The target is an HTH araC/xylS-type domain-containing protein.

Target sequence: MPEPLGERFAATREWALRRLGEPLTLEALARHAAVSPRTFSRRFLDDTGYTPMQWVMRARVDSARELLERSRRSVEQIAADVGLGTGANLRLHFQRILGTTPSEYRRTFARGEEP

Starting nanobody, numbered sequentially along the chain: EVQLVESGGGLVQAGGSLGLSCSASGLTFFIYDMGWYRQAPGKQREFVARITFAGFTRYADTVKGRFTISRDNAKNTVYLQMNSLKPEDTAVYYCSSVDFGGESYWGQGTLVTVSS

Backbone model:
Amino acid sequence: MPEPLGERFAATREWALRRLGEPLTLEALARHAAVSPRTFSRRFLDDTGYTPMQWVMRARVDSARELLERSRRSVEQIAADVGLGTGANLRLHFQRILGTTPSEYRRTFARGEEP
Amino acid sequence: EVQLVESGGGLVQAGGSLGLSCSASGLTFFIYDMGWYRQAPGKQREFVARITFAGFTRYADTVKGRFTISRDNAKNTVYLQMNSLKPEDTAVYYCSSVDFGGESYWGQGTLVTVSS
């Protein structure tokens, strides 16, 4: 019986979302899903058009966005909390994925705007 | 082709409840942020609620505590549960989605009328 679109690896995706602040490797994701890394990566790409690590990166930026909205933590603290390491790395990926800076995002949110 | 189809709108008494659904097709639902907006006659479209692909929610201040957004990735559906409805909640409610590339998609809307 074929799996419904979006059900494959759903448990592994939820598991990963609870561990964004920790190391998450392709091998750890594949191990949780009980498949080889090659199989996990191929099927994830087939299902989504993105690699598992691209998806993890987007989830980390999304988590950073939430912390920017709901806290006064510095960009450096947020980067560490969401698994991006440094403020420089958070700024790089935040700009690439969301098209703005963490500081500008925080200012836009303070004005009550939503993208 | 991405399609978003809202349902569940109707007439309800003030203080009542109503649940909206939005079914999505033509997309890989679990990587999309989903949201609800509304437009009352003569007013600009306004933000109501959003749930990210990772499950983080945000609400407009005017609906916080009364409305709940949720998603079911297995059914490609986002929901808006509206409780303690007021006449000022009367509007056409639009489902929206945003992909990882930042492209936005919109449904055609469903009318909610709250009578006093």
């Amino acid at each position: 019986m074929p799996e419904p679109l979006g059900e494959r690896f759903a448990a592994t995706r939820e598991w990963a979302l609870r561990r964004l602040g920790e190391p998450l490797t392709l091998e750890a994701l594949a191990r949780h899903a009980a498949v080889s890394p090659r199989t996990f990566s191929r099927r994830f790409l087939d299902d989504t058009g993105y690699t598992p690590m691209q998806w993890v990166m987007r989830a980390r930026v999304d988590s950073a966005r939430e912390l920017l909205e709901r806290s006064r933590r510095s960009v450096e603290q947020i980067a560490a909390d969401v698994g991006l390491g440094t403020g420089a790395n958070l700024r790089l990926h935040f700009q690439r994925i969301l098209g703005t800076t963490p500081s500008e995002y925080r200012r836009t949110f303070a004005r009550g705007e939503e993208p | 082709e991405v399609q978003l189809v809202e349902s569940g709108g109707g007439l309800v008494q003030a203080g009542g409840s109503l649940g909206l659904s939005c079914s999505a097709s033509g997309l890989t639902f679990f990587i999309y942020d989903m949201g609800w907006y509304r437009q009352a006659p003569g007013k600009q479209r306004e933000f109501v609620a959003r749930i990210t692909f990772a499950g983080f929610t945000r609400y407009a201040d005017t609906v916080k505590g009364r409305f709940t957004i949720s998603r079911d990735n297995a059914k490609n559906t986002v929901y808006l549960q509206m409780n303690s409805l007021k006449p000022e909640d009367t509007a056409v409610y639009y489902c929206s989605s945003v992909d990882f590339g930042g492209e936005s998609y919109w449904g055609q809307g469903t009318l909610v009328t709250v009578s006093s």

All structures and binding effects described here are computed, and none has been measured.

## Trial 1: F56Y, G101R

As a variant of the starting design, our first reference, F56Y with G101R is predicted to be a weaker binder. In the reference, F56 of CDR2 lies against the target's helical residues D62, S63 and E66, while G101 of CDR3 makes no lasting contact. The variant cannot be placed reliably, so the cost could come from either the added hydroxyl or the long, charged arginine.

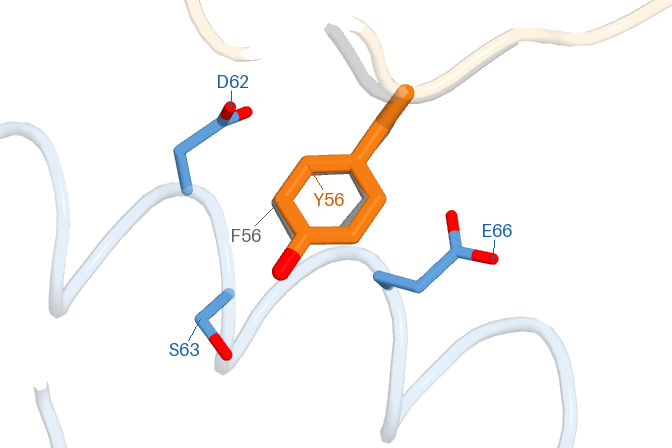
F56Y is overlaid on the earlier pose near D62, S63 and E66, with the old side chain gray, the new one orange and target residues blue. Here and below, any dashes link polar atoms that lie close in one sampled model; the discussion ignores those that don't recur across predictions.

## Trial 2: F53H, R58Y

After F53H and R58Y, both in CDR2, the predicted affinity is much lower. F53 normally rests against the target's W55, R58, A59 and D62. The binder's own R58 meets target F109, hydrogen-bonds to the E113 backbone and forms a salt bridge with E114. The variant's position is uncertain, but a more polar ring at 53 and the lost charge at 58 are both plausible liabilities.

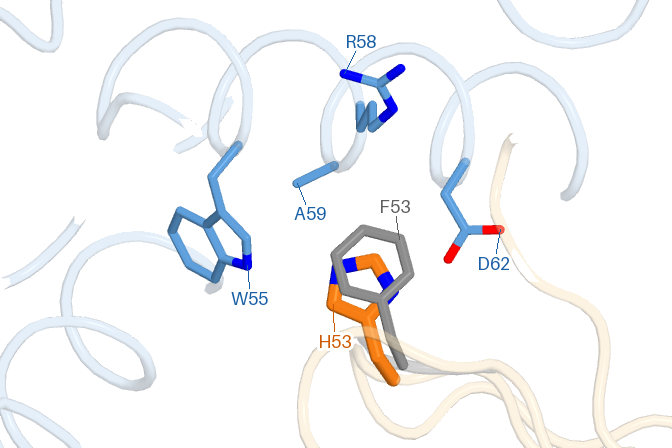
F53H is overlaid on the earlier pose beside target W55, R58, A59 and D62.

## Trial 3: A54V, R58W

By the model's reckoning, the A54V/R58W variant binds far more weakly than the reference. A54 of CDR2 touches target L17, where a branched valine may be crowded, and tryptophan cannot reproduce arginine's salt bridge to target E114. No dependable complex emerges to distinguish these explanations.

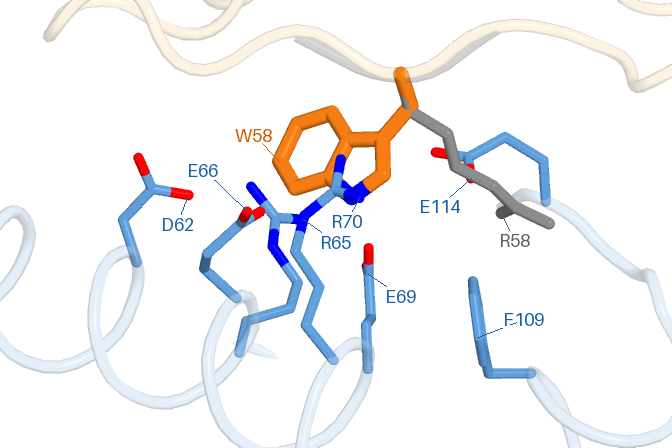
R58W is overlaid on the earlier pose, with target residues including F109 and E114.

## Trial 4: F30L, R50K, G101A

Combining F30L, R50K and G101A gives a much weaker predicted binder. F30 of CDR1 lies against target G6, R13 and T48, and R50 of CDR2 pairs with target E69 despite the like charge of target R65 nearby. Leucine keeps the hydrophobicity and lysine the charge, yet with G101A alongside them the binding mode is unresolved and the cause unclear.

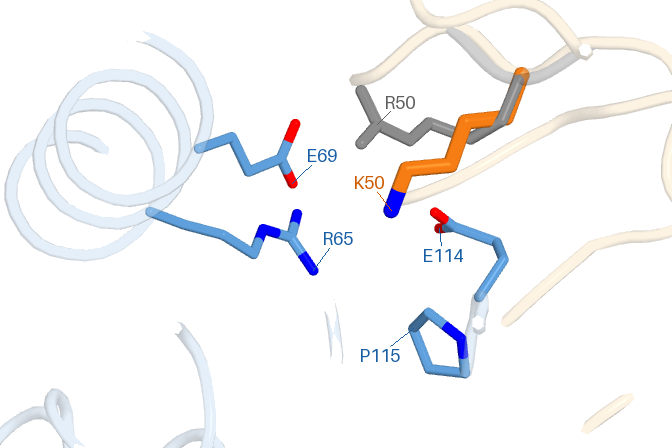
R50K is overlaid on the earlier pose near target R65, E69, E114 and P115.

## Trial 5: T52S, T57V

After T52S and T57V in CDR2, the computed affinity is higher. Serine keeps threonine's hydrogen bond to target D62 while giving up the packing against it, suggesting that the hydroxyl is the useful part. Position 57, which only grazed target R70, now hydrogen-bonds to it through the binder's backbone, so any benefit from valine is probably indirect. Both substitutions enter the reference, their separate contributions unknown.

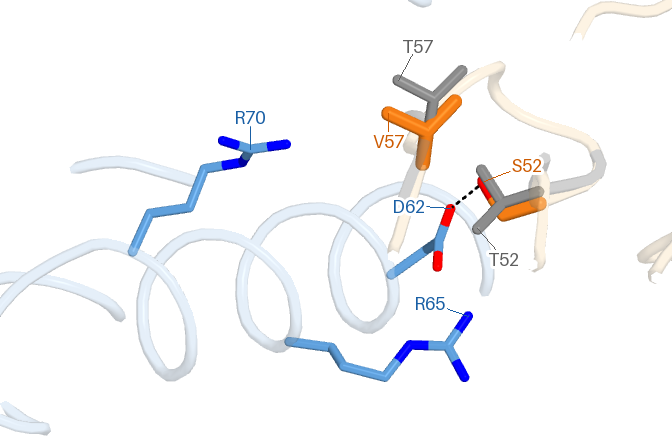
T52S and T57V are shown with target D62, R65 and R70.

## Trial 6: F30H, R58Y

The model makes the F30H/R58Y variant a far weaker binder than the new reference and finds no clear placement for it. Histidine puts a smaller, polar ring where F30 met target G6, R13 and T48. Tyrosine again removes the charge that paired with target E114. The repeated loss casts suspicion on R58Y, though it is never tested alone.

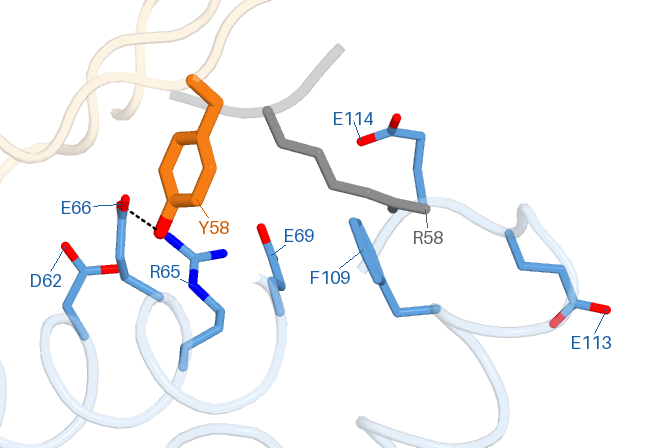
R58Y is shown with target residues including F109, E113 and E114.

## Trial 7: S52R, F56L

As a variant of the reference, S52R with F56L is expected to bind much more weakly. Arginine might seem suited to target D62, but it is far longer than the serine that already reaches that carboxylate. Leucine, meanwhile, removes the flat ring lying on target D62, S63 and E66. Poor fit is a reasonable inference, although the modelled geometry is unreliable.

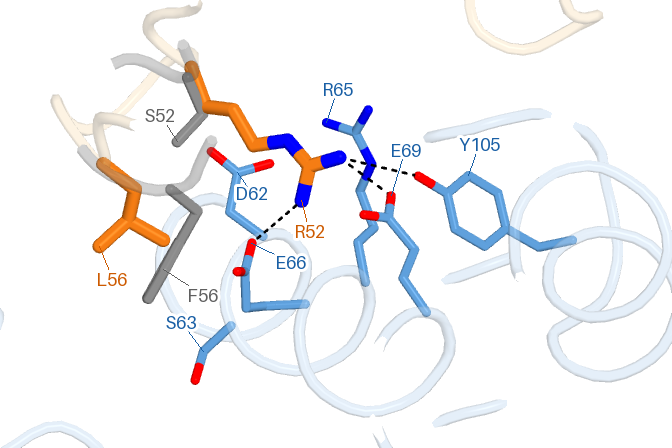
S52R and F56L are shown with target residues including D62, S63 and E66.

## Trial 8: T28L, F56R

With T28L and F56R, the predicted affinity falls sharply, and no well-defined complex forms. T28 of CDR1 hydrogen-bonds to the backbone of target D47, which a leucine side chain cannot do. Arginine at 56 offers a charge complementary to target D62 and E66, but that is not enough in this combination.

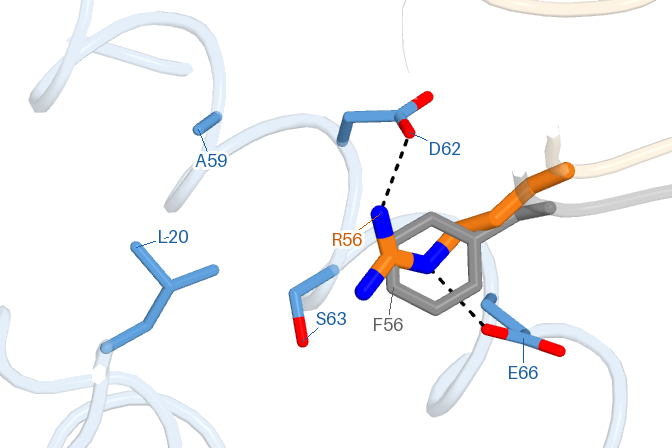
F56R is shown with target L20, A59, D62, S63 and E66.

## Trial 9: F30V, S52R, G101A

The F30V/S52R/G101A variant is modelled as a far weaker binder than the reference. R52 trades serine's hydrogen bond to target D62 for packing against D62, R65 and E66 and salt bridges with E66 and E69, at the price of approaching the positive R65. The binder shifts, and its R50 gains a salt bridge to target E66 and moves away from R65.

Elsewhere, V30 loses phenylalanine's hold on target G6, R13 and T48, and F100 of CDR3 leaves target Y50. Position 101 merely brushes target T108 instead of Y50. The new salt bridges apparently cannot make up for the displacement and lost packing.

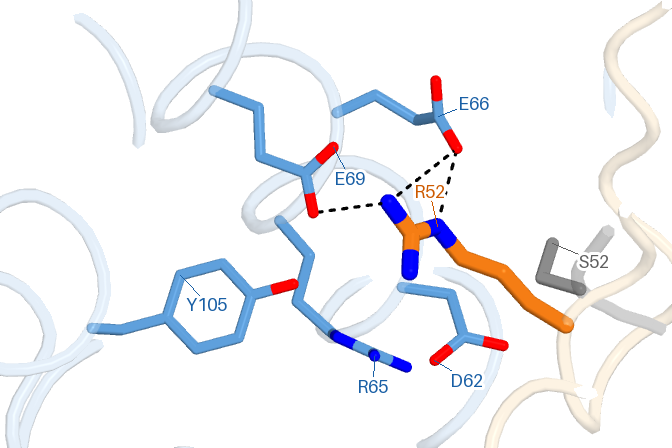
S52R is shown with target D62, R65, E66, E69 and Y105.

## Trial 10: F30H, F53I

Together, F30H and F53I make a much weaker predicted binder, with an uncertain orientation. Histidine again alters the contact with target G6, R13 and T48. Isoleucine keeps position 53 hydrophobic, but its branched shape may cover the target's W55, R58, A59 and D62 less well than a ring.

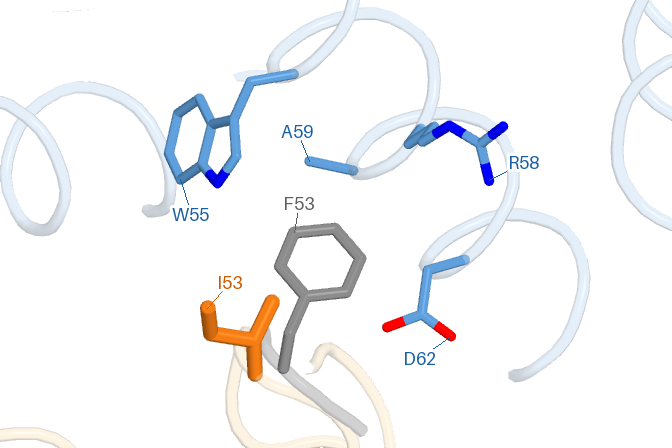
F53I is overlaid on the earlier pose beside target W55, R58, A59 and D62.

## Trial 11: R50Y, F56W, G101K

After R50Y, F56W and G101K, the computed affinity is far lower. In the reference, R50 forms salt bridges with target E69 and E114, which tyrosine cannot keep. Tryptophan enlarges the ring against target D62, S63 and E66, and lysine adds bulk and charge where glycine scarcely reached target Y50. Without a trustworthy complex, the loss cannot be apportioned.

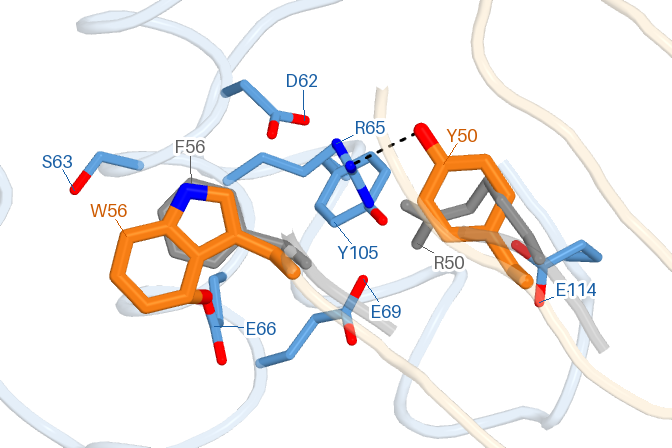
F56W and R50Y are shown with target residues including D62, E66, E69 and E114.

## Trial 12: F30P, R50T, A54P

By the model's reckoning, F30P, R50T and A54P together weaken binding greatly and leave its geometry unsettled. Threonine is too short, and lacks the charge, to replace arginine at target E69 and E114. Proline restricts the backbone and removes its amide hydrogen, which could distort CDR1 near target T48 and CDR2 near target L17.

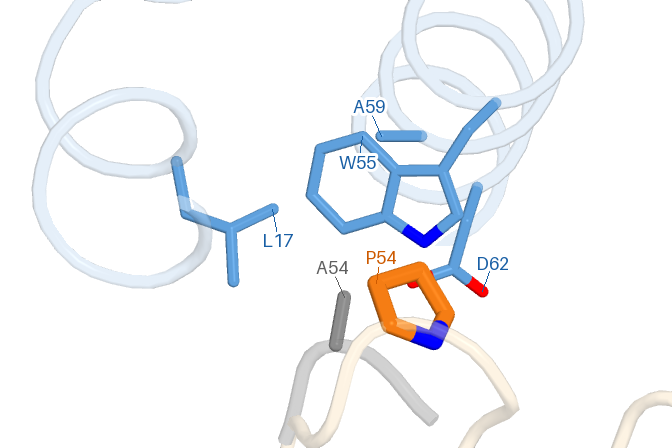
A54P is shown with target L17, W55, A59 and D62.

## Trial 13: F53S, A54V

The F53S/A54V variant is expected to be a much weaker binder than the reference. Serine gives up most of the surface that F53 presents to the target helix around W55 and A59, while valine again adds bulk beside target L17. The variant has no convincing placement, so either or both could be responsible.

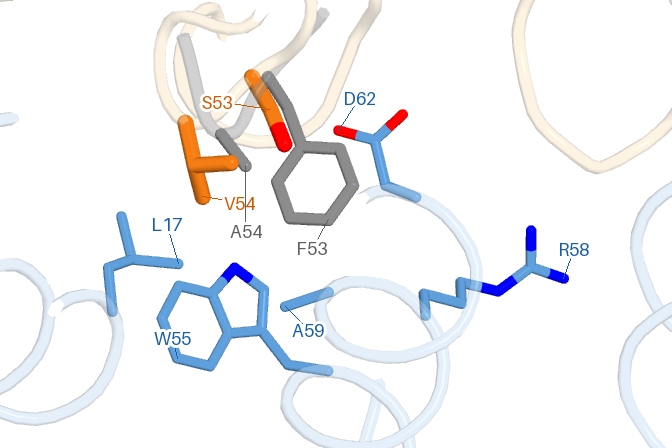
F53S and A54V are overlaid on the earlier pose near target L17, W55, R58, A59 and D62.

## Trial 14: F30R, R50Y, F56L

After F30R, R50Y and F56L, the predicted affinity drops steeply. Arginine at 30 brings positive charge to a site bordered by target R13, tyrosine forfeits the salt bridges to target E69 and E114, and leucine removes the ring over target S63. These remain chemical inferences, since the model settles on no arrangement.

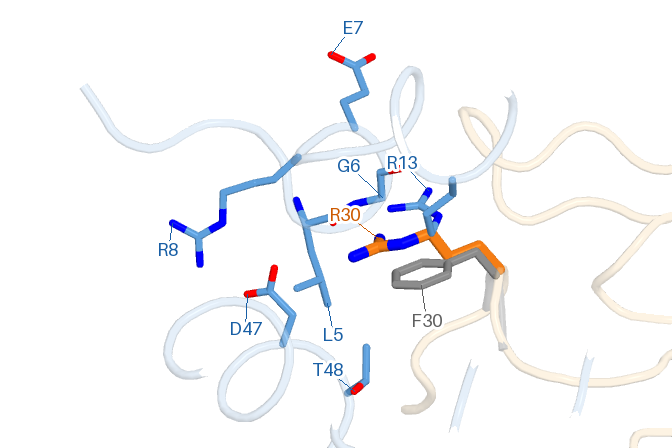
F30R is overlaid on the earlier pose, with target residues including G6, R13 and T48.

## Trial 15: F56H, F100D

The model rates the F56H/F100D variant a stronger binder than the reference. H56 preserves the packing on target D62, S63 and E66 and adds hydrogen bonds to both acids and to the D62 backbone. A compact, polar ring thus seems well matched to this acidic surface.

In CDR3, F100 lay against the target's Y50, W55 and R58, with a backbone hydrogen bond to that arginine. D100 instead hydrogen-bonds to target Y50 and forms a salt bridge with target R58. Elsewhere, F30 reaches target D47 and R50 hydrogen-bonds to target Y105, while I31 leaves target Y50 and V57 loses its bond to target R70. Both substitutions are carried forward, and either may drive the gain.

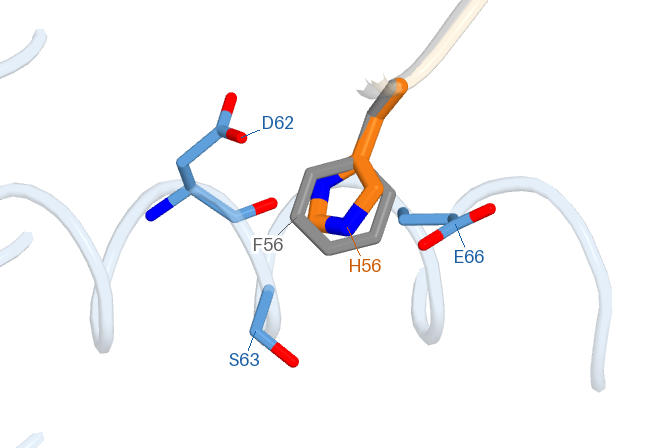
F56H is shown with target D62, S63 and E66.

## Trial 16: T28K, F30M, V98S

As a variant of the updated reference, T28K with F30M and V98S is predicted to bind more strongly. T28 by now only skims target D47, whereas the longer K28 hydrogen-bonds to the backbone of target D46 and lies against T48. M30 keeps phenylalanine's contacts with target G6, D47 and T48 but gives up L5 and R13, so a ring is evidently dispensable here.

I31 also regains target Y50. Position 98 in CDR3 makes no persistent contact as valine or serine, leaving its role unexplained. All three substitutions join the reference as a group.

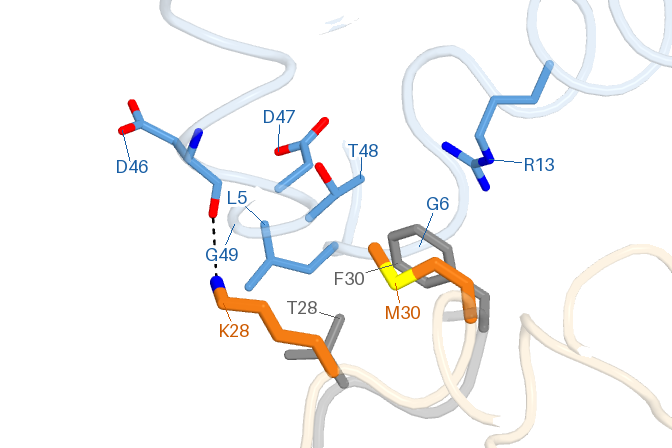
F30M and T28K are shown with target residues including G6, D46, D47 and T48.

## Trial 17: M30T, A54F

After M30T and A54F, the computed affinity is much lower and the placement doubtful. Threonine may be too short to span target G6, D47 and T48 as methionine does. Phenylalanine may overfill the space beside target L17, consistent with the earlier losses involving valine and proline at 54. Neither substitution is kept.

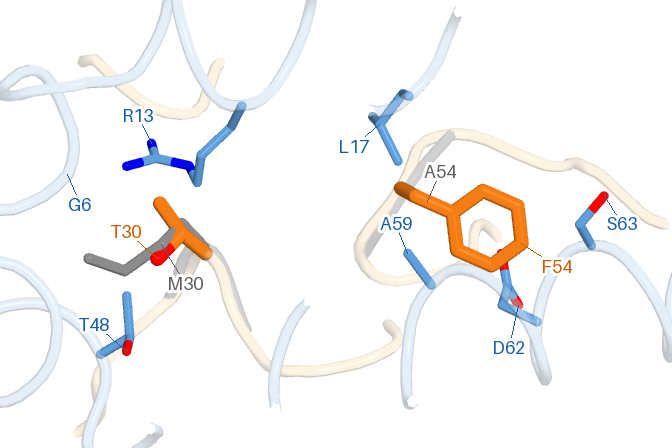
A54F and M30T are overlaid on the earlier pose, with target residues including G6, L17 and T48.

## What the predictions favor

The best design comes from trial 16 and carries T28K, F30M, T52S, F56H, T57V, V98S and F100D. Its interface is modelled with confidence, and it is predicted to bind far more strongly than the starting nanobody.

Final sequence: EVQLVESGGGLVQAGGSLGLSCSASGLKFMIYDMGWYRQAPGKQREFVARISFAGHVRYADTVKGRFTISRDNAKNTVYLQMNSLKPEDTAVYYCSSSDDGGESYWGQGTLVTVSS

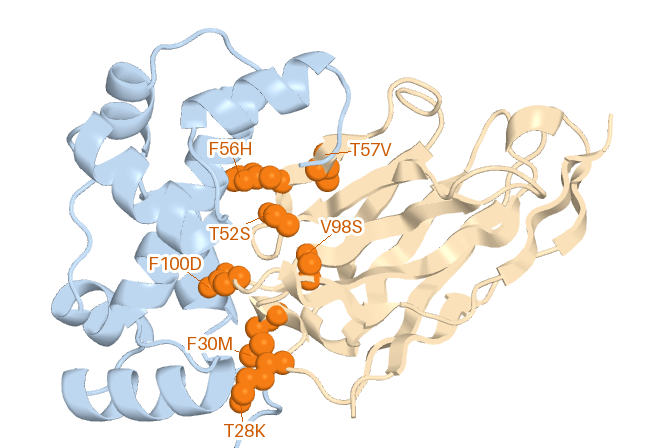
The final complex shows the target in pale blue, the binder in pale orange and the substituted side chains as orange spheres.

The predictions favor a CDR2 fitted closely to the target helix running through W55 to E69: phenylalanine at 53, a small alanine at 54 beside target L17, a short hydroxyl side chain at 52 for target D62, and a compact hydrogen-bonding ring at 56 for target D62 and E66. Complementary charges surround this core. Binder R50 and R58 engage target E69 and E114, while binder D33 and D100 pair with target R65 and R58, respectively. In CDR1, lysine at 28, methionine at 30 and I31 cover the region around target T48.

The predictions discourage bulk at 52 and 54, replacing F53 or either interface arginine, and short, rigid or strongly polar residues at 30. Extra positive charge near the acidic patch is not sufficient if the fit suffers. Because every trial combines substitutions, these preferences are inferences from groups of changes, and none is established for a single position alone.